The target is the response regulator receiver protein of Solidesulfovibrio magneticus, possibly a single domain of it.

Target sequence: MGDRFYKILLVDDSEANRALVEMYLEDHPYSVACTSNGYGALKCFESDLYDCILMDVEMPGMNGFEVVEKMRAIESQNGAGETPVIFLTAHDRCQYIDKIGKVSSSILLTKPIRRIDLLKNVHEMIVNH

The starting binder is a 68-residue minibinder: MSPIAREYFDLYAELDPEGRELVAAAFARHLHRDGRRTGTERILALTGPELKQRIYAFFDRVVRELNQ

Structure prediction before any mutation:
């Protein structure tokens, strides 16, 4: 077996959140690429293929929903399938119910993200893709 | 408290005991990485577990003070 089986793009403007998520995934078959903002996320997304995206919603400048909207446009233009997205938010998920319903192939988790929830949902999003 | 330490602490304060251990470990890795970059001997002299324990003790003290 190789070192990693699935590639994860992690987009979060908090160093501590990125470090924690990397630690949660460390002993699992994931390779994690990180970026701290939406522009970096789009550059990564255009340069490589990912099996799942972990997307912080509350980022200055371009928020997570805006980033994924642009990613969906790139996928549509290239005739590609939709990459699974897990949105990460500090707010109650009810505040985003209308927005999350408009983004296909996605779910939303509330911060702080717990290890068991992250692992379960990443696995499920990749397997059900 | 430095801005980066504050980021780790804010996350620590909201997590369960398992998450708190992992946050302390993550911050210890950050400090060692930064210490290697800057040559900070006091940080480099501590093992990962020793630094993690000091962070845990410090963060727990701050949590207790805020709850008063």

The target's site comprises helical residues E15, A16, N17, A19, L20, M23, Y24, E26 and R115, and loop residues S14, P112, I113 and R114. All structures and binding effects here come from computation, not measurement. Each design mutates the reference, the best binder so far.

## Design 1

Problem: Binder E14, in helix 1, rests on target P112. Briefly: E14Q and predicted binding?

Solution: Improves it. Q14 keeps that contact, and binder D16 gains a salt bridge to target R114. Removing a charge beside a nonpolar proline may help. This becomes the reference.

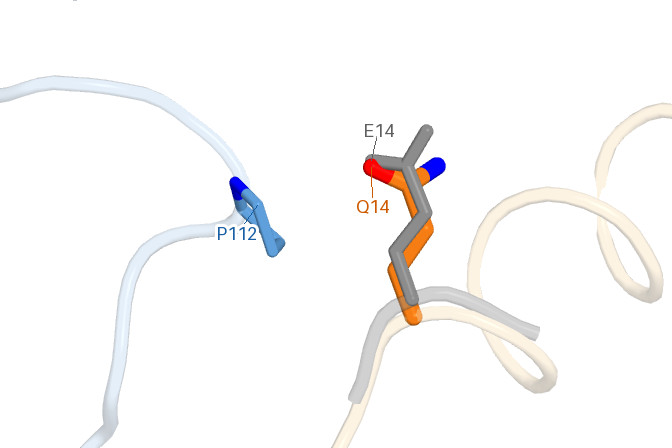
E14Q near target P112, with old side chains gray, new ones orange and target residues blue. Only one of the repeated predictions is pictured each time, with dashes for its possible hydrogen bonds; only those that persist from model to model count as bonds in the text.

## Design 2

Problem: Binder Y8, in helix 1, touches target A16 and A19 and hydrogen-bonds to target E15. Classify the predicted effect of Y8A on binding as increased, decreased or unchanged.

Solution: Greatly decreased, with no reliable placement on the target. A methyl group probably cannot cover the two alanines as the ring does.

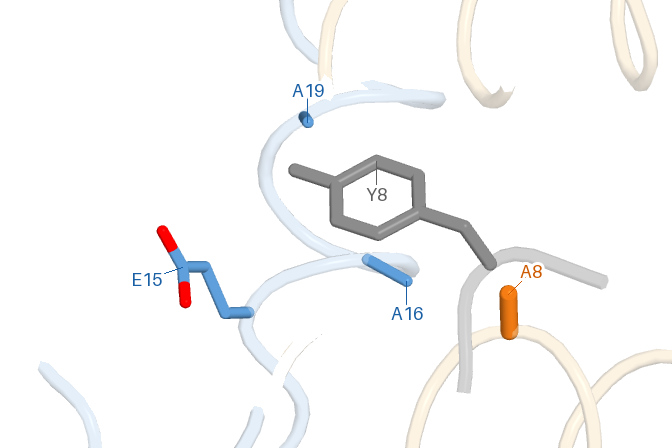
Y8A beside target E15, A16 and A19.

## Design 3

Problem: Binder Q14 and loop residue L15 both touch target P112. Is Q14W/L15Y neutral for predicted binding?

Solution: No, it's very detrimental, leaving the binder's position uncertain. Two large rings may crowd this spot, but their effects cannot be separated.

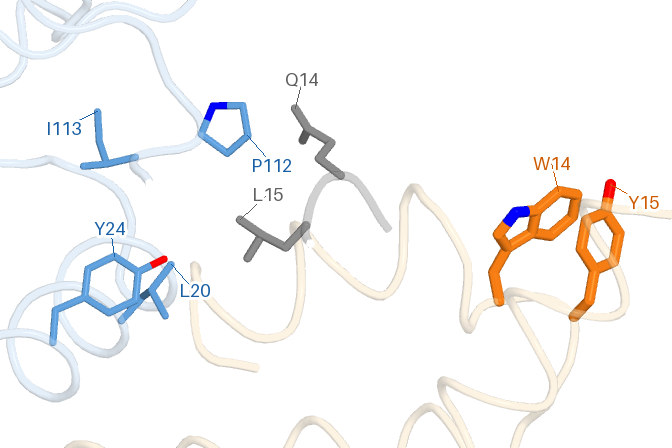
Q14W/L15Y overlaid on the reference pose, near target L20, Y24, P112 and I113.

## Design 4

Problem: Binder L22, in helix 2, lies against target Y24. Briefly: L22Y and modelled binding?

Solution: Improves it. Y22 reaches target M23, Y24 and R115, although binder D16 loses its salt bridge. The ring plausibly suits both the hydrophobic patch and the arginine. This becomes the reference.

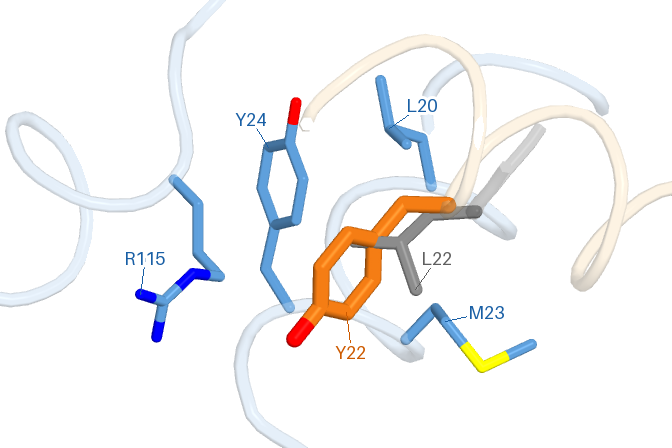
L22Y among target L20, M23, Y24 and R115.

## Design 5

Problem: Binder Y56 and F58, in helix 4, make no lasting target contact. Is computed binding increased, decreased or unchanged by Y56M/F58Y?

Solution: Increased. Neither new residue steadily touches the target, so contacts do not explain the gain. The pair joins the reference.

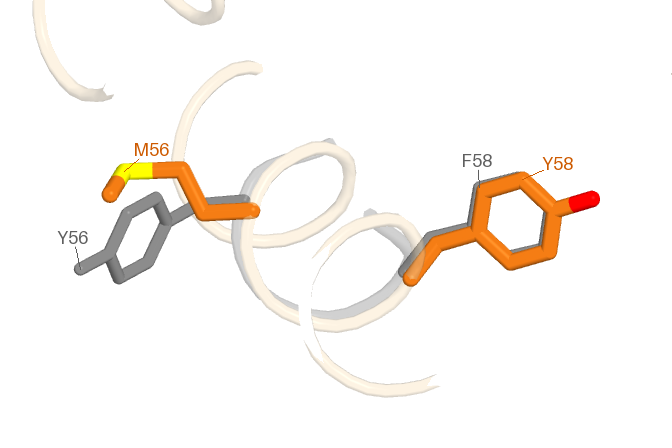
Y56M/F58Y, with no target residue close enough to draw.

## Design 6

Problem: Binder Y8 covers target A16 and A19, while binder L15 meets target P112. Is Y8T/L15W predicted to be neutral?

Solution: No, it's strongly detrimental, and no convincing complex emerges. Losing the Y8 ring is a likely cause, though this pair cannot establish that.

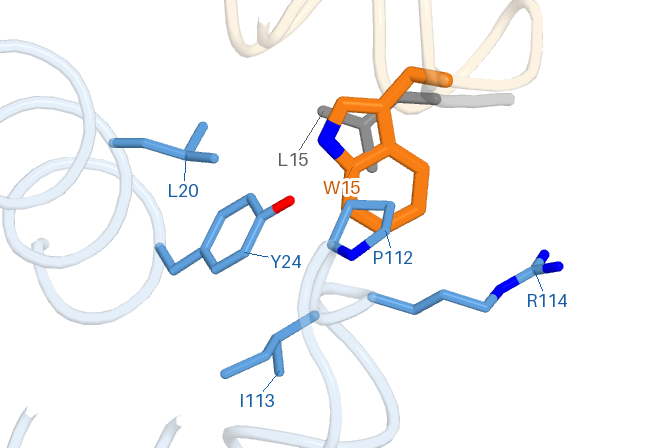
The L15W mutation near target L20, Y24, P112, I113 and R114.

## Design 7

Problem: Binder Y8 sits over target A16 and A19. Briefly: Y8S and expected binding?

Solution: Impairs it severely. S8 only grazes A16 and the binder shifts. Binder E7 loses its hydrogen bonds to the target backbone, and binder Y22 loses one it makes to target R115 in the reference. A hydroxyl apparently cannot replace the ring.

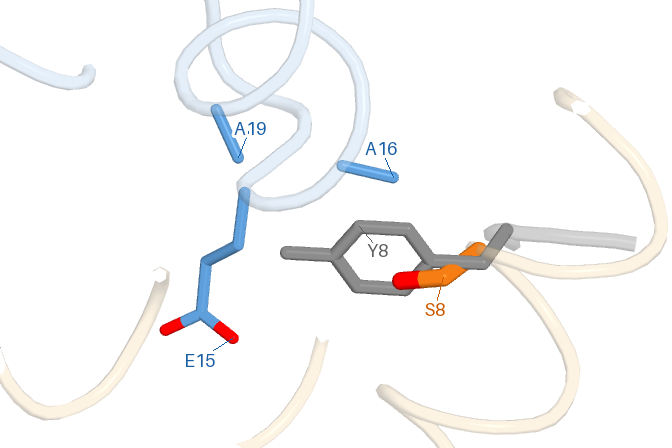
Y8S beside target E15, A16 and A19.

## Design 8

Problem: Binder D10, in helix 1, has no steady target contact. Binder Y22 touches target M23, Y24 and R115, hydrogen-bonding to the last. Classify the predicted effect of D10E/Y22M on binding.

Solution: Decreased. E10 stays off the interface, while M22 keeps all three neighbours but lacks the hydrogen bond. That loss may outweigh new bonds from binder Y8 and R33 to target E15, though neither mutation is isolated.

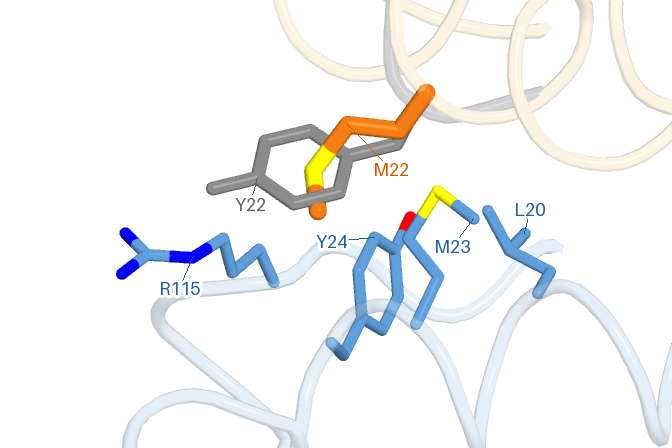
The Y22M mutation among target L20, M23, Y24 and R115.

## Design 9

Problem: Binder L15 leans on target P112. Is L15W alone neutral as far as modelled binding goes?

Solution: No, it's detrimental. W15 touches target L20, K111 and P112 and hydrogen-bonds to target Y24 and the I113 backbone, while binder Q14 leaves P112. The bulky ring may fit awkwardly despite its extra contacts.

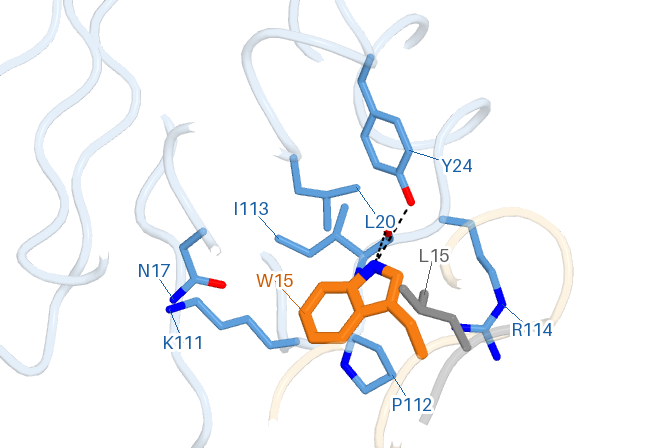
L15W near target N17, L20, Y24 and K111 through R114.

## Design 10

Problem: In binder helix 1, Y8 contacts target A16 and A19, and L11 contacts target A16, N17 and L20. Briefly: Y8I/L11Y and predicted binding?

Solution: Impairs it greatly, with no dependable binding arrangement. Isoleucine may be a poor substitute for the flat ring, Y11 may be too large, or both.

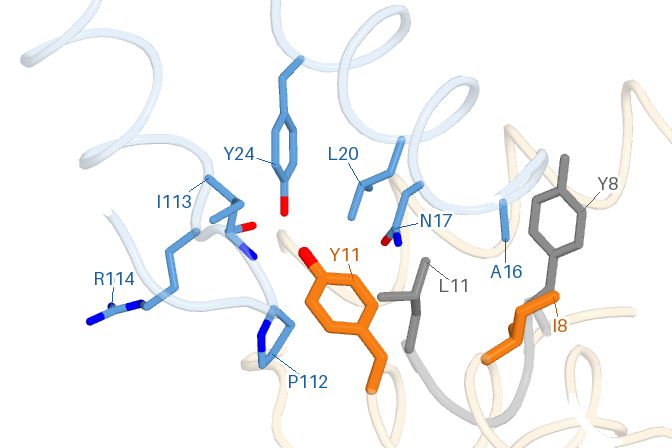
Y8I/L11Y overlaid on the reference pose, near target A16, N17, L20, Y24 and P112 through R114.

## Design 11

Problem: Binder E7, in helix 1, hydrogen-bonds to target S14 and the backbone of target E15 and A16. Binder loop residue D16 again pairs with target R114. Does E7K/D16L increase, decrease or preserve computed binding?

Solution: Decreases it sharply, leaving the pose in doubt. Lysine cannot accept those hydrogen bonds and leucine cannot form a salt bridge, so either may contribute.

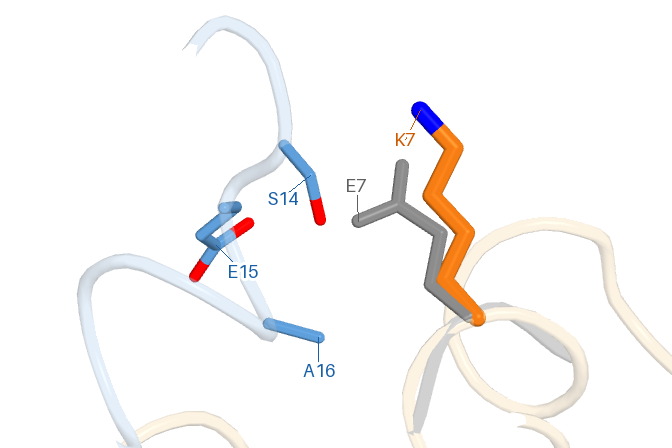
E7K overlaid on the reference pose, beside target S14, E15 and A16.

## Design 12

Problem: Binder Q14 touches target P112. Is Q14N expected to be neutral for binding?

Solution: Yes, roughly neutral. N14 still reaches P112, so the shorter amide seems sufficient. The reference keeps Q14.

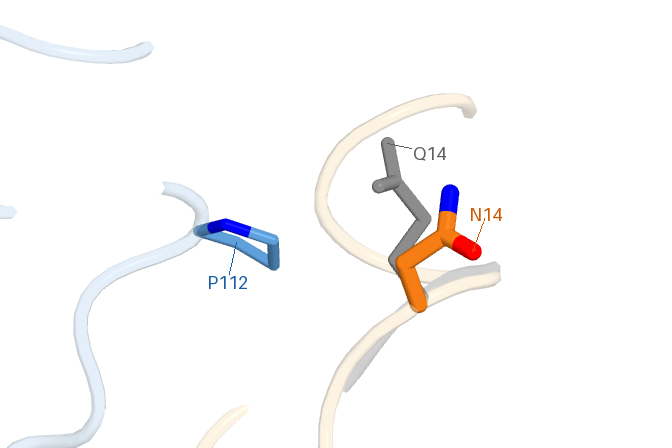
Q14N beside target P112.

## Design 13

Problem: Binder Y8 rests on target A16 and A19. Briefly: Y8T alone and modelled binding?

Solution: Impairs it severely. T8 scarcely reaches A16, and the binder shifts and loses the same hydrogen bonds as with serine. Threonine is probably too short as well, and could by itself account for design 6.

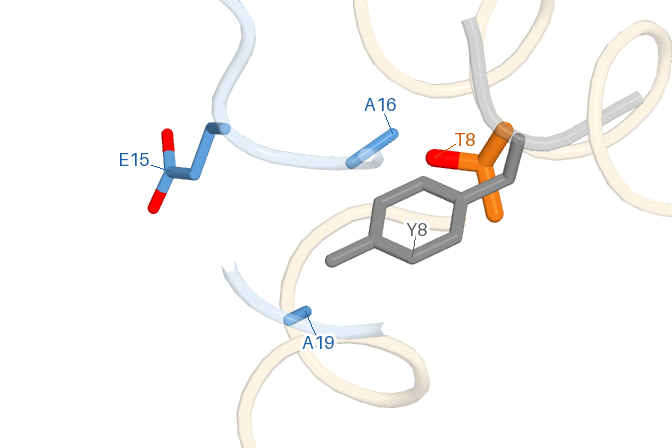
Y8T beside target E15, A16 and A19.

## Design 14

Problem: In binder helix 1, I4 touches target E15, and E7 hydrogen-bonds to target S14 and the E15 and A16 backbone. Classify the predicted effect of I4S/E7D on binding.

Solution: About unchanged. S4 loses contact and D7 just brushes A16, while binder Y8 gains packing and a hydrogen bond with target E15, perhaps compensating. The E7 bonds thus seem dispensable here. The reference stays.

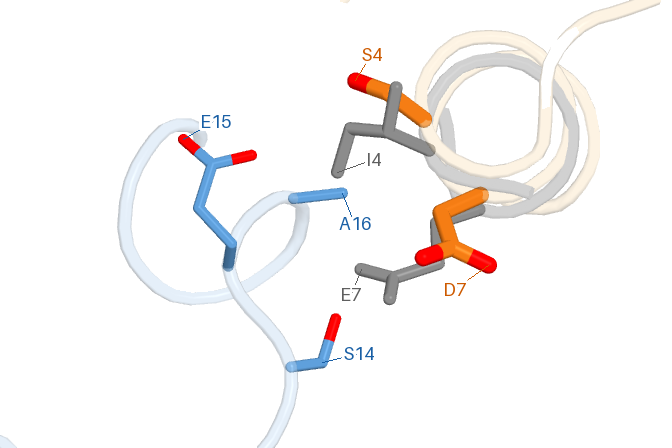
I4S/E7D near target S14, E15 and A16.

## Design 15

Problem: Binder Y22 lies against target M23, Y24 and R115, with a hydrogen bond to R115. Is Y22R neutral for computed binding?

Solution: No, it's highly detrimental. R22 keeps those neighbours and hydrogen-bonds to the M23 backbone, but brings positive charge close to R115, and binder E18 stops packing against that arginine. Repulsion is the likely cause.

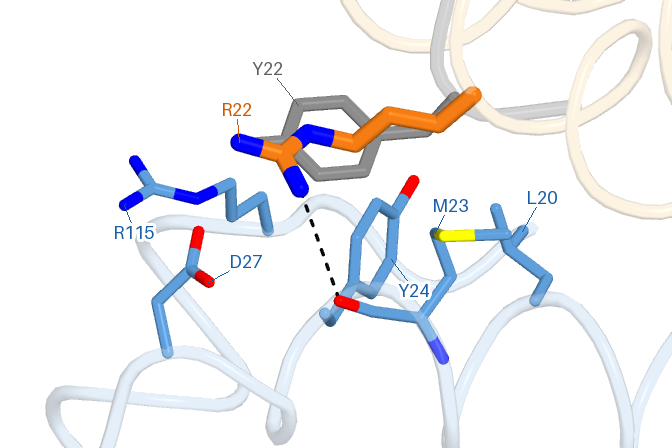
Y22R near target L20, M23, Y24, D27 and R115.

## Design 16

Problem: Binder L11 nestles against target A16, N17 and L20. Briefly: L11A and predicted binding?

Solution: Impairs it. A11 retains only a faint contact with N17, probably leaving a gap in the hydrophobic packing.

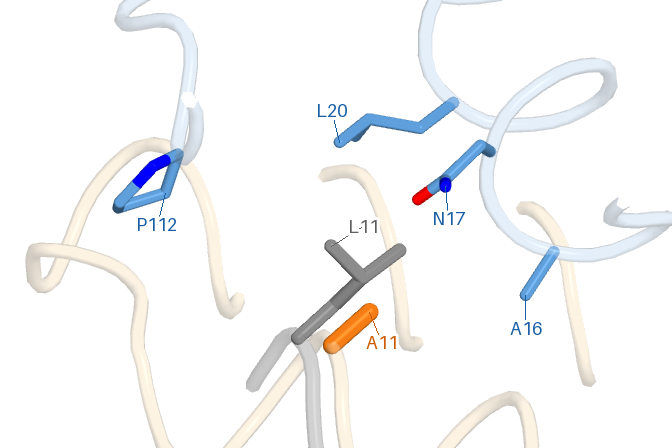
L11A near target A16, N17, L20 and P112.

## What the predictions favor

The overall best is design 5, carrying E14Q/L22Y/Y56M/F58Y. It is predicted to bind far better than the starting binder, with a confidently modelled interface.

Final sequence: MSPIAREYFDLYAQLDPEGREYVAAAFARHLHRDGRRTGTERILALTGPELKQRIMAYFDRVVRELNQ

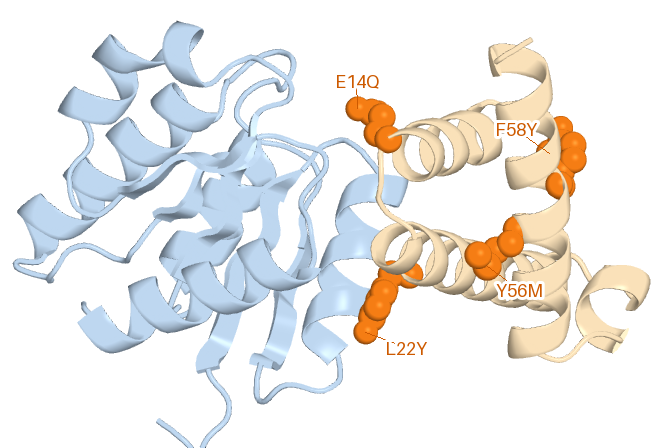
The final complex, with the target pale blue, the binder pale orange and mutated side chains as orange spheres.

The predictions favor a binder that covers the target's nonpolar helical face, with tyrosine at binder position 8 over target A16 and A19, leucine at 11 against target L20, and tyrosine at 22 across target M23, Y24 and R115. Beside target P112, they prefer a neutral amide at binder 14 and leucine over tryptophan at 15.

At the rim, binder D16, E18 and R29 complement target R114, R115 and E26, though none is tested alone. Binder positions 4 and 7 tolerate serine and aspartate together, and the benefit of M56/Y58 remains unexplained.

The changes to avoid are small side chains at binder 8 or 11, extra bulk at 15, and positive charge at 22, next to target R115.